Ranking nanobody variants against Sarcocystatin-A

A tryptophan sits beside a proline in a loop of Sarcocystatin-A, offering a binder a broad, nonpolar surface. The rest of the site on this insect cystatin includes neighboring loops, strands and the polar face of a helix. Here, nanobody variants are ranked against that site, each made from and compared with the best design so far. All structures and binding outcomes are computed, and none is measured.

The target sequence: MKYVLILCVITLATVAYAQPQCVGCPSEVKGDKLKQSEETLNKSLSKLAAGDGPTYKLVKINSATTQVVSGSKDVINADLKDENDKTKTCDITIWSQPWLENGIEVTFNCPGEPKVVKKHSA

The starting nanobody: EVQLVESGGGLVQPGRSLTLSCAASGFSIDNALMGWYRQAPGKQRELVAAIRYDLTDYADSVKGRFTISRDNAKNSIYLQMNSLRPEDTALYYCAAYDFSYSTEAYWGQGTQVTVSS

Folding the sequences together gives this model.
Amino acid sequence: MKYVLILCVITLATVAYAQPQCVGCPSEVKGDKLKQSEETLNKSLSKLAAGDGPTYKLVKINSATTQVVSGSKDVINADLKDENDKTKTCDITIWSQPWLENGIEVTFNCPGEPKVVKKHSA
Amino acid sequence: EVQLVESGGGLVQPGRSLTLSCAASGFSIDNALMGWYRQAPGKQRELVAAIRYDLTDYADSVKGRFTISRDNAKNSIYLQMNSLRPEDTALYYCAAYDFSYSTEAYWGQGTQVTVSS
């Protein structure tokens, strides 16, 4: 009795590899959009320095993510310089709801320091 | 001068569809946070949908029925509204914020959507 076991093992990897749908998840910022992350961060740093602080200057951006969640949420890893010319690497979260009064919320999360949360207007 | 001009509103029966358009001028939408808000009579303005780049967010009440989209070449955003309900009746506003150039959020004048038998 001859039987034919046809193994239809077609590699479905290319078709079955649909990316997980992560609605509202952060997306890595690359290429020309990193210049936008720099402008966003510099605008907030300038607003805070002119207001209640802190006073930092941007040295460089190391990485960034963007998320749309009741506005825009940008998480930026950047080297900052303080008033004493000391450089540190921080995670800065900027949650922008520019339609709200003082709707830009900035969180500085610097290693070895307490989180600092500040708000400013658009 | 920055302008946002909404269009596409109207009177429609429940269960039908509408597409709203918002044409922006005076800035590029490429990097802007764009959105649709609505205000029913006697109620506060509420978020409907927002978009930046290819990233979107929706109010729970419209998820699965409404789709926000953009066309950078036309400097415009759209709201596809399917399965419309009477509670979707409102004045719909386009809103924008350009992180590079805006000193304030911008609003259009609104387009009326009325869903009734």

Numbering is sequential along each chain and follows no antibody scheme. Mutations are always in the nanobody, whose binding loops are CDR1, CDR2 and CDR3.

What does A96Y do to a CDR3 alanine that has no steady contact with the target?

Prediction: The variant is far less likely to bind, by the model, and has no reliable pose. There is no direct contact to lose, so the tyrosine may instead crowd the base of the loop.

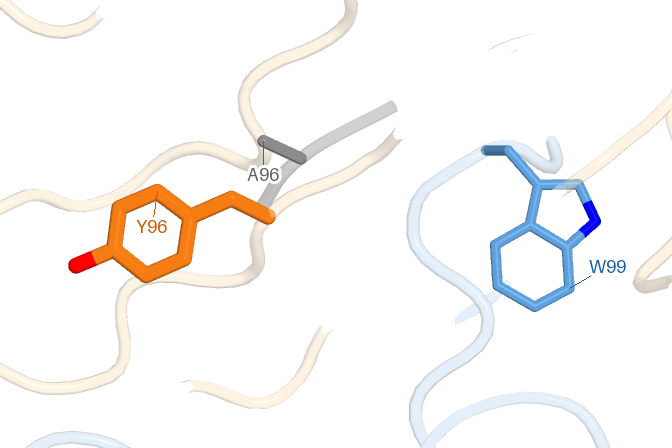
A96Y near target W99, with the old side chain in gray, the new one in orange and the target in blue. These views use one predicted model apiece and draw its polar contacts as dashes; a bond that most other predictions lack is treated as absent in the text.

How does I51W fare in CDR2, where the isoleucine only grazes target V68?

Prediction: Predicted affinity is about the same, and the mutation is not kept. Tryptophan also just brushes V68, suggesting a marginal position. Elsewhere, nanobody R52 and Y53 gain hydrogen bonds to target Q36, nanobody N31 leaves it, and nanobody L47 meets target S70.

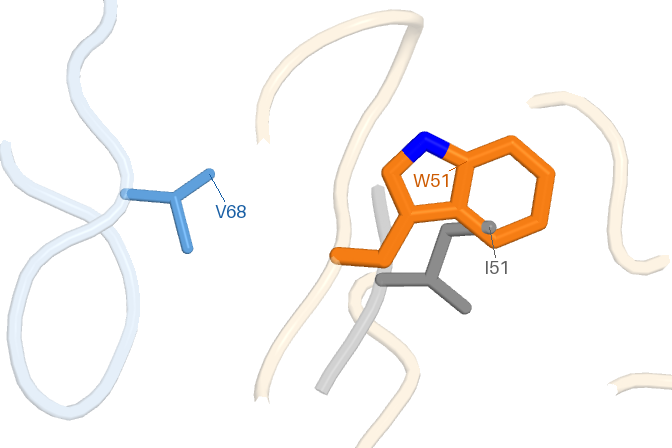
I51W beside target V68.

L33 in CDR1 rests against target G71, S72, P98 and W99. What happens with L33W?

Prediction: It comes out far behind in the prediction, with no dependable placement. The bulky ring probably cannot fit the space that leucine fills.

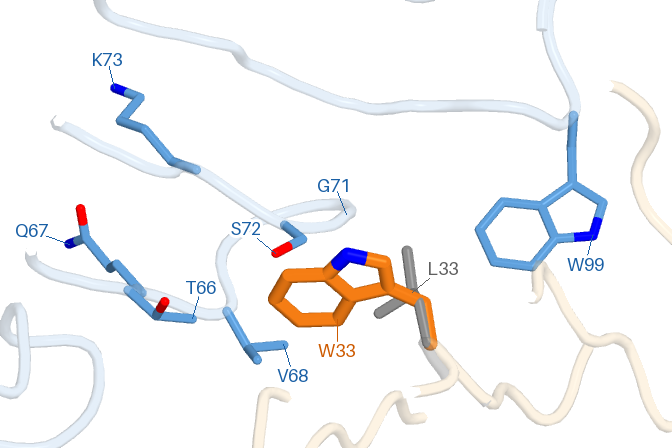
L33W laid onto the earlier design's pose, among target V68, G71, S72 and W99.

What about L55T, at a CDR2 leucine lying against target S27, T66 and V68?

Prediction: Predicted affinity is far lower, and the pose becomes uncertain. Threonine is shorter and more polar, so it likely covers this patch poorly.

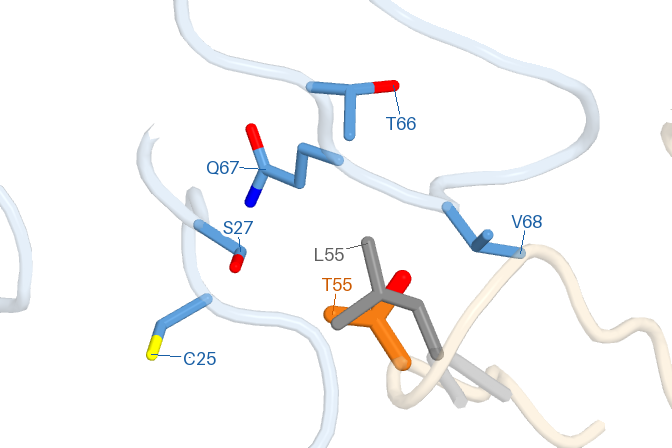
L55T with target S27, T66 and V68.

What if L33G removes the CDR1 side chain that meets target G71, S72, P98 and W99?

Prediction: Binding is much less likely, by the model, and no convincing complex forms. Glycine may leave a gap and loosen the loop.

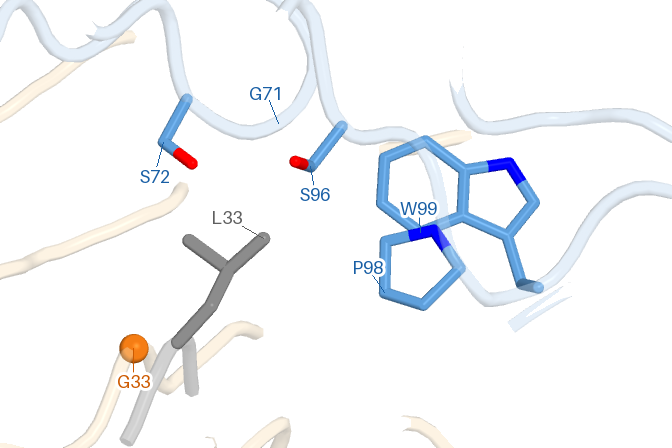
L33G with target G71, S72, P98 and W99.

S100 in CDR3 hydrogen-bonds to Q36 and E39 on the target helix. How does S100V compare?

Prediction: The variant comes out ahead in the prediction and becomes the best design so far. Valine gives up those hydrogen bonds and packs against E39, while nanobody Y53 loses touch with target T66. Exposed hydrogen bonds compete with water, so covering the glutamate's carbon stem may be worth more.

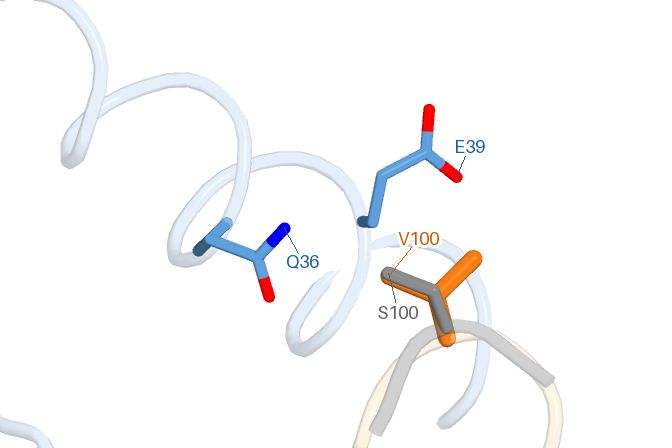
S100V beside target Q36 and E39.

D30 in CDR1 has no steady target contact, while F99 in CDR3 touches target T40, S72 and S96. What do D30E and F99L do together?

Prediction: Predicted affinity is higher, and both carry forward. L99 still touches target T40 and S72, but not S96. The backbones of nanobody L99 and V100 now hydrogen-bond to target K43, nanobody Y97 reaches target I104, and nanobody R52 loses its bond to target S72. Leucine may let the loop settle against the helix, though neither mutation is tested alone.

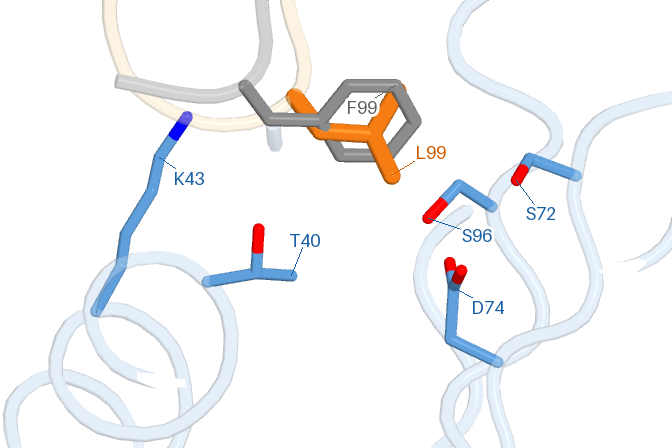
F99L with target T40, K43, S72 and S96.

What follows from pairing L99F with T103G in CDR3? The leucine contacts target T40, S72 and K43, and the threonine skims target A122.

Prediction: The pair comes out far behind in the prediction. Phenylalanine regains target S96, but nanobody positions 97, 99 and 100 lose their hydrogen bonds to target K43. The larger ring, the flexible glycine or both may shift the loop.

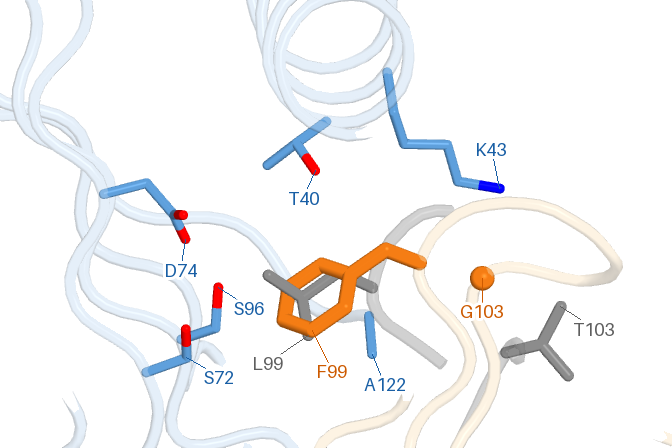
L99F and T103G with target T40, K43, S72, S96 and A122.

Y97 in CDR3 hydrogen-bonds to target K43 and lies against target P98, I104 and A122. What does Y97R do?

Prediction: By the model, this variant is far less likely to bind, and its position is unresolved. Arginine removes the ring and probably brings an unwelcome positive charge near the lysine.

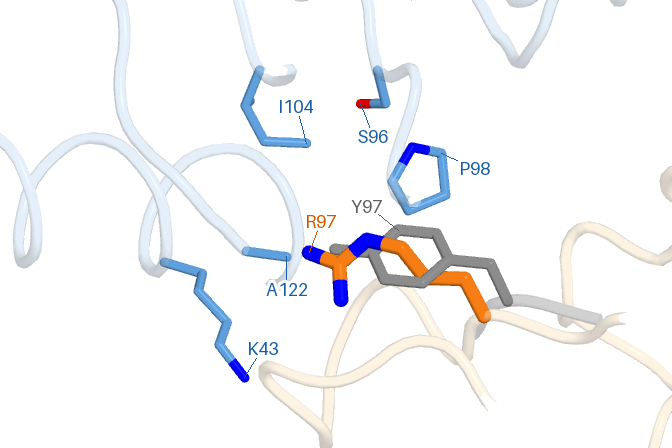
Y97R among target K43, P98, I104 and A122.

How does L33K fare, with this CDR1 leucine now touching target G71 and S72?

Prediction: Predicted affinity is much lower, with no trustworthy pose. Burying a charge where leucine sits is likely costly.

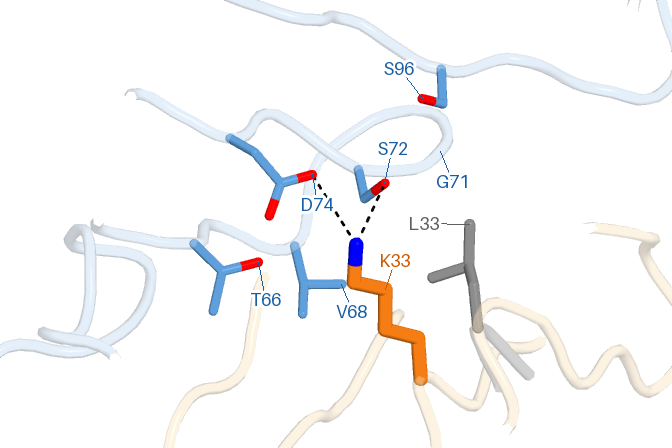
L33K with target V68, G71, S72 and D74.

What if Y97I puts a branched hydrocarbon in place of the tyrosine that contacts target K43, P98, I104 and A122?

Prediction: It falls far behind in the prediction and finds no clear binding position. Isoleucine has neither the flat ring nor the hydroxyl, suggesting that nonpolar character alone is not enough.

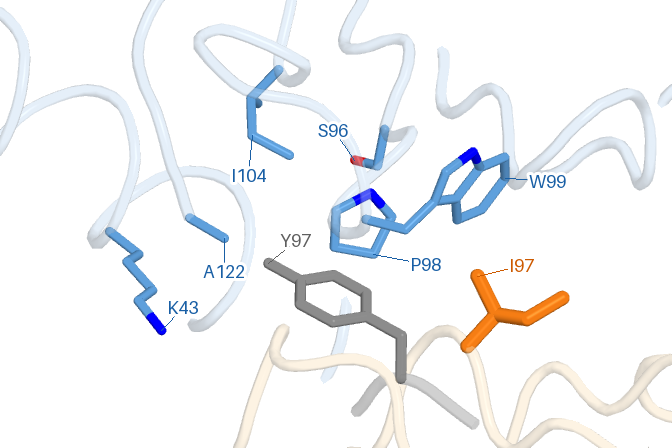
Y97I among target K43, P98, I104 and A122.

V100 in CDR3 rests on target E39, with its backbone bonded to target K43. What comes of V100H?

Prediction: The variant is much less likely to bind, by the model, and the complex is poorly defined. A larger, polar ring may sit badly against the helix.

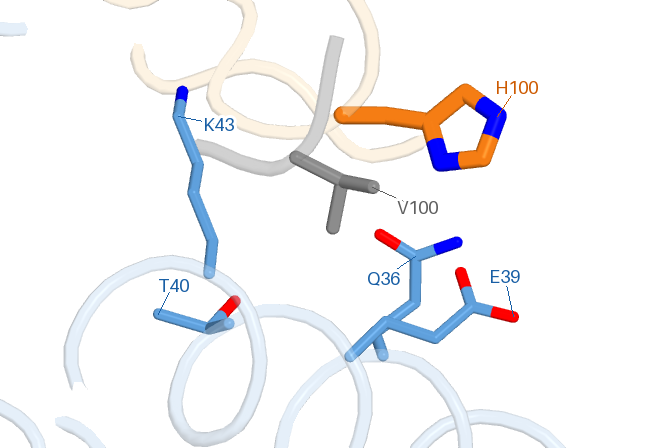
V100H laid onto the earlier design's pose, beside target Q36, E39, T40 and K43.

How does A105M compare, at a CDR3 alanine that touches target P98?

Prediction: Predicted affinity is higher, making this the best design so far. Methionine contacts both P98 and W99 of the target, although nanobody V100 loses its backbone bond to target K43. The long, flexible side chain probably helps by covering more of the nonpolar loop.

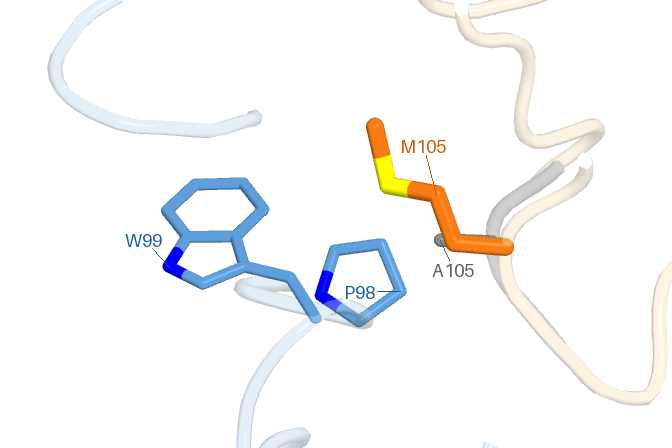
A105M beside target P98 and W99.

N31 in CDR1 leans on target Q36. What happens when N31Q lengthens it?

Prediction: The variant comes out behind in the prediction. Glutamine still touches Q36, and nanobody R52 gains a hydrogen bond to target S72, so the contacts do not explain the drop.

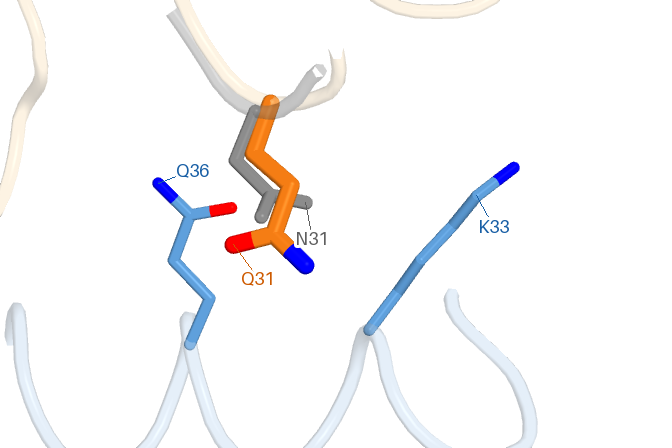
N31Q with target K33 and Q36.

What about L99F with T103S? In CDR3, L99 meets target T40, S72 and K43, while T103 lightly touches target A122.

Prediction: Predicted affinity is lower. F99 gains target S96 but loses the backbone bond to target K43. Nanobody R52 switches from target T66 to S72, and nanobody Y53 also leaves T66. Both variants restoring phenylalanine fall behind, which hints that leucine fits better, but each carries another mutation.

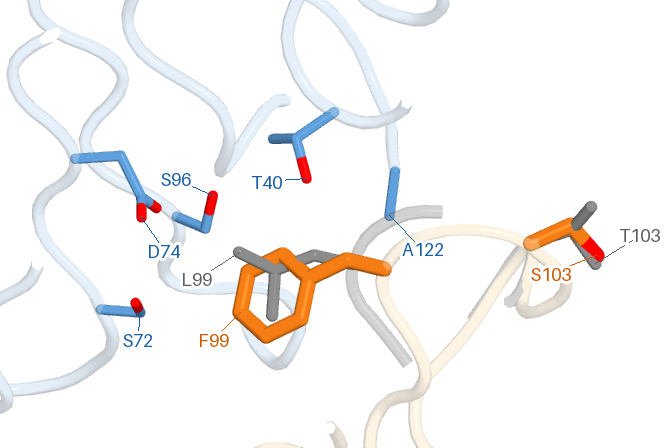
L99F and T103S with target T40, S72, S96 and A122.

Nanobody N31 touches target Q36, and nanobody Y97 now contacts target K43, P98 and A122. What do the acidic mutations N31D and Y97E do together?

Prediction: Binding becomes far less likely, by the model, with no credible pose. Glutamate could in principle pair with the lysine, but losing the ring may outweigh that. N31D may also contribute.

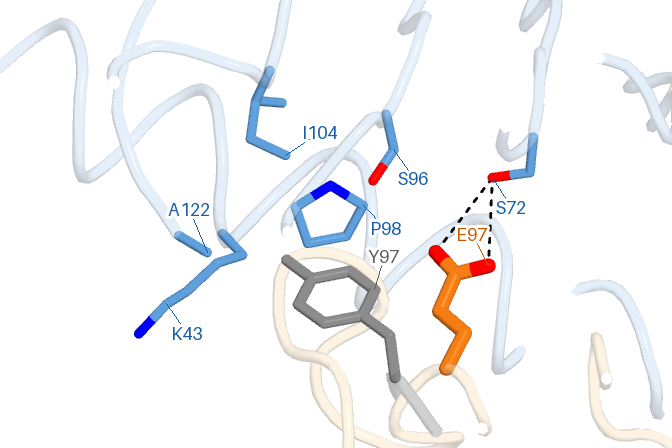
Y97E among target K43, P98 and A122.

How does Y97M fare in place of the ring that lies on target P98 and A122 and bonds to target K43?

Prediction: It comes out far behind in the prediction, without a settled placement. Methionine offers length, but probably cannot match tyrosine's combination of flat packing and hydrogen bonding.

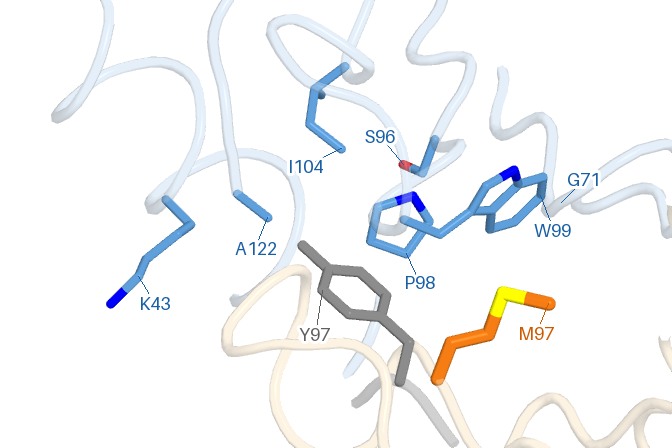
Y97M among target K43, P98, W99 and A122.

In CDR1, N31 touches target Q36, and in CDR2, R52 hydrogen-bonds to target T66 and forms a salt bridge with target D74. What is the effect of N31I with R52K?

Prediction: Predicted affinity is far lower. I31 keeps its contact, and K52 keeps the salt bridge while bonding to target S72. Despite some new contacts elsewhere, nanobody Y97 loses its bond to target K43, and nanobody L99 leaves target T40 and S72. A displaced CDR3 may be the cause, and either mutation could be responsible.

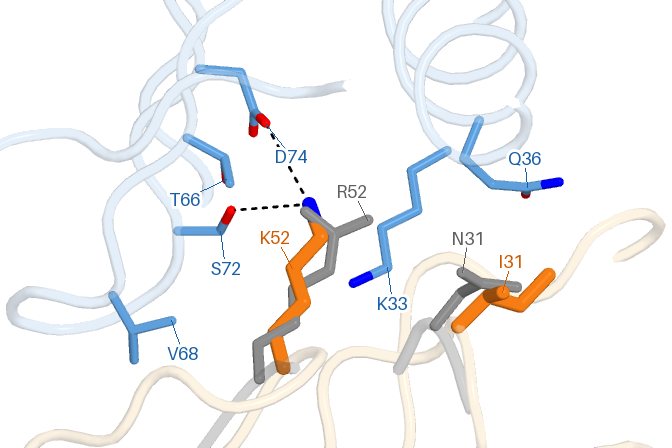
R52K and N31I with target Q36, T66, S72 and D74.

S102 in CDR3 hydrogen-bonds through its backbone to target K43. What does S102T change?

Prediction: The variant is far less likely to bind, by the model. T102 only grazes K43, nanobody Y97 loses its bond to that lysine, and nanobody L99 comes off target T40 and S72. Threonine's branching may alter the backbone shape enough to disturb the whole loop.

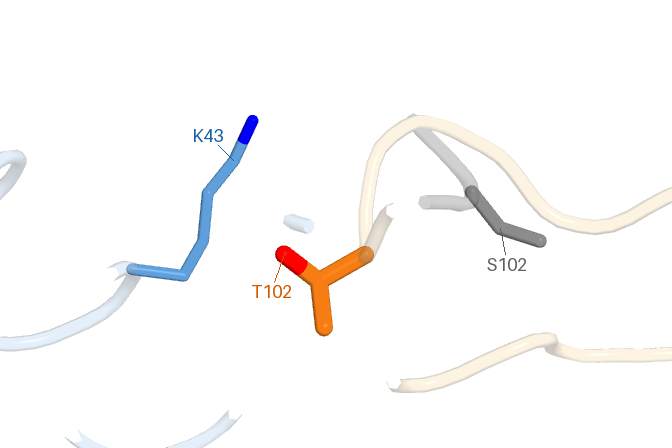
S102T beside target K43.

The best design overall carries D30E, F99L, S100V and A105M. It comes out far ahead of the start in the prediction, with a confidently modelled interface.

Its sequence: EVQLVESGGGLVQPGRSLTLSCAASGFSIENALMGWYRQAPGKQRELVAAIRYDLTDYADSVKGRFTISRDNAKNSIYLQMNSLRPEDTALYYCAAYDLVYSTEMYWGQGTQVTVSS

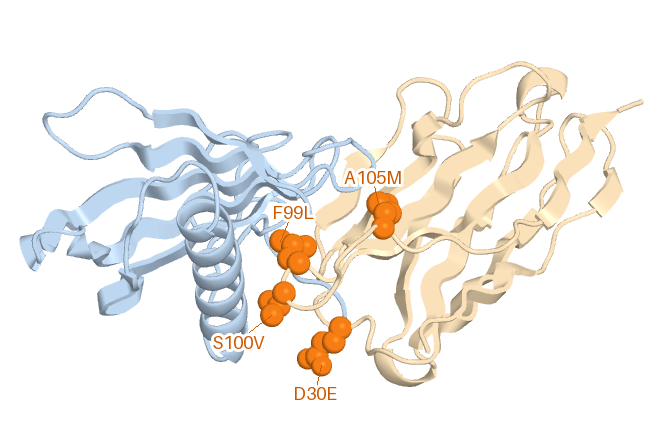
The final complex, with the target in pale blue, the nanobody in pale orange and the side chains that differ from the start as orange spheres.

The predictions favor a CDR3 that gathers around target K43 while covering the nearby nonpolar surface. On the nanobody, that means tyrosine at 97 for its ring and hydrogen bond, serine at 102 and probably leucine at 99, with the backbones of the latter pair bonding to the lysine. They also favor a compact valine at 100 against target E39, and a long, nonpolar methionine at 105 across target P98 and W99.

Outside CDR3, the predictions favor leucines at nanobody positions 33 and 55, around target V68, and asparagine at 31. The best design also keeps R52 paired with target D74, Y53 against target K33 and T66, and D57 bonded to the backbone of target S70, though no variant isolates their value. The changes to avoid in the nanobody, by the model, are great bulk, positive charge or a missing side chain at 33, a short polar residue at 55, a ring at 96 or 100, loss of the tyrosine at 97, and branching at 102.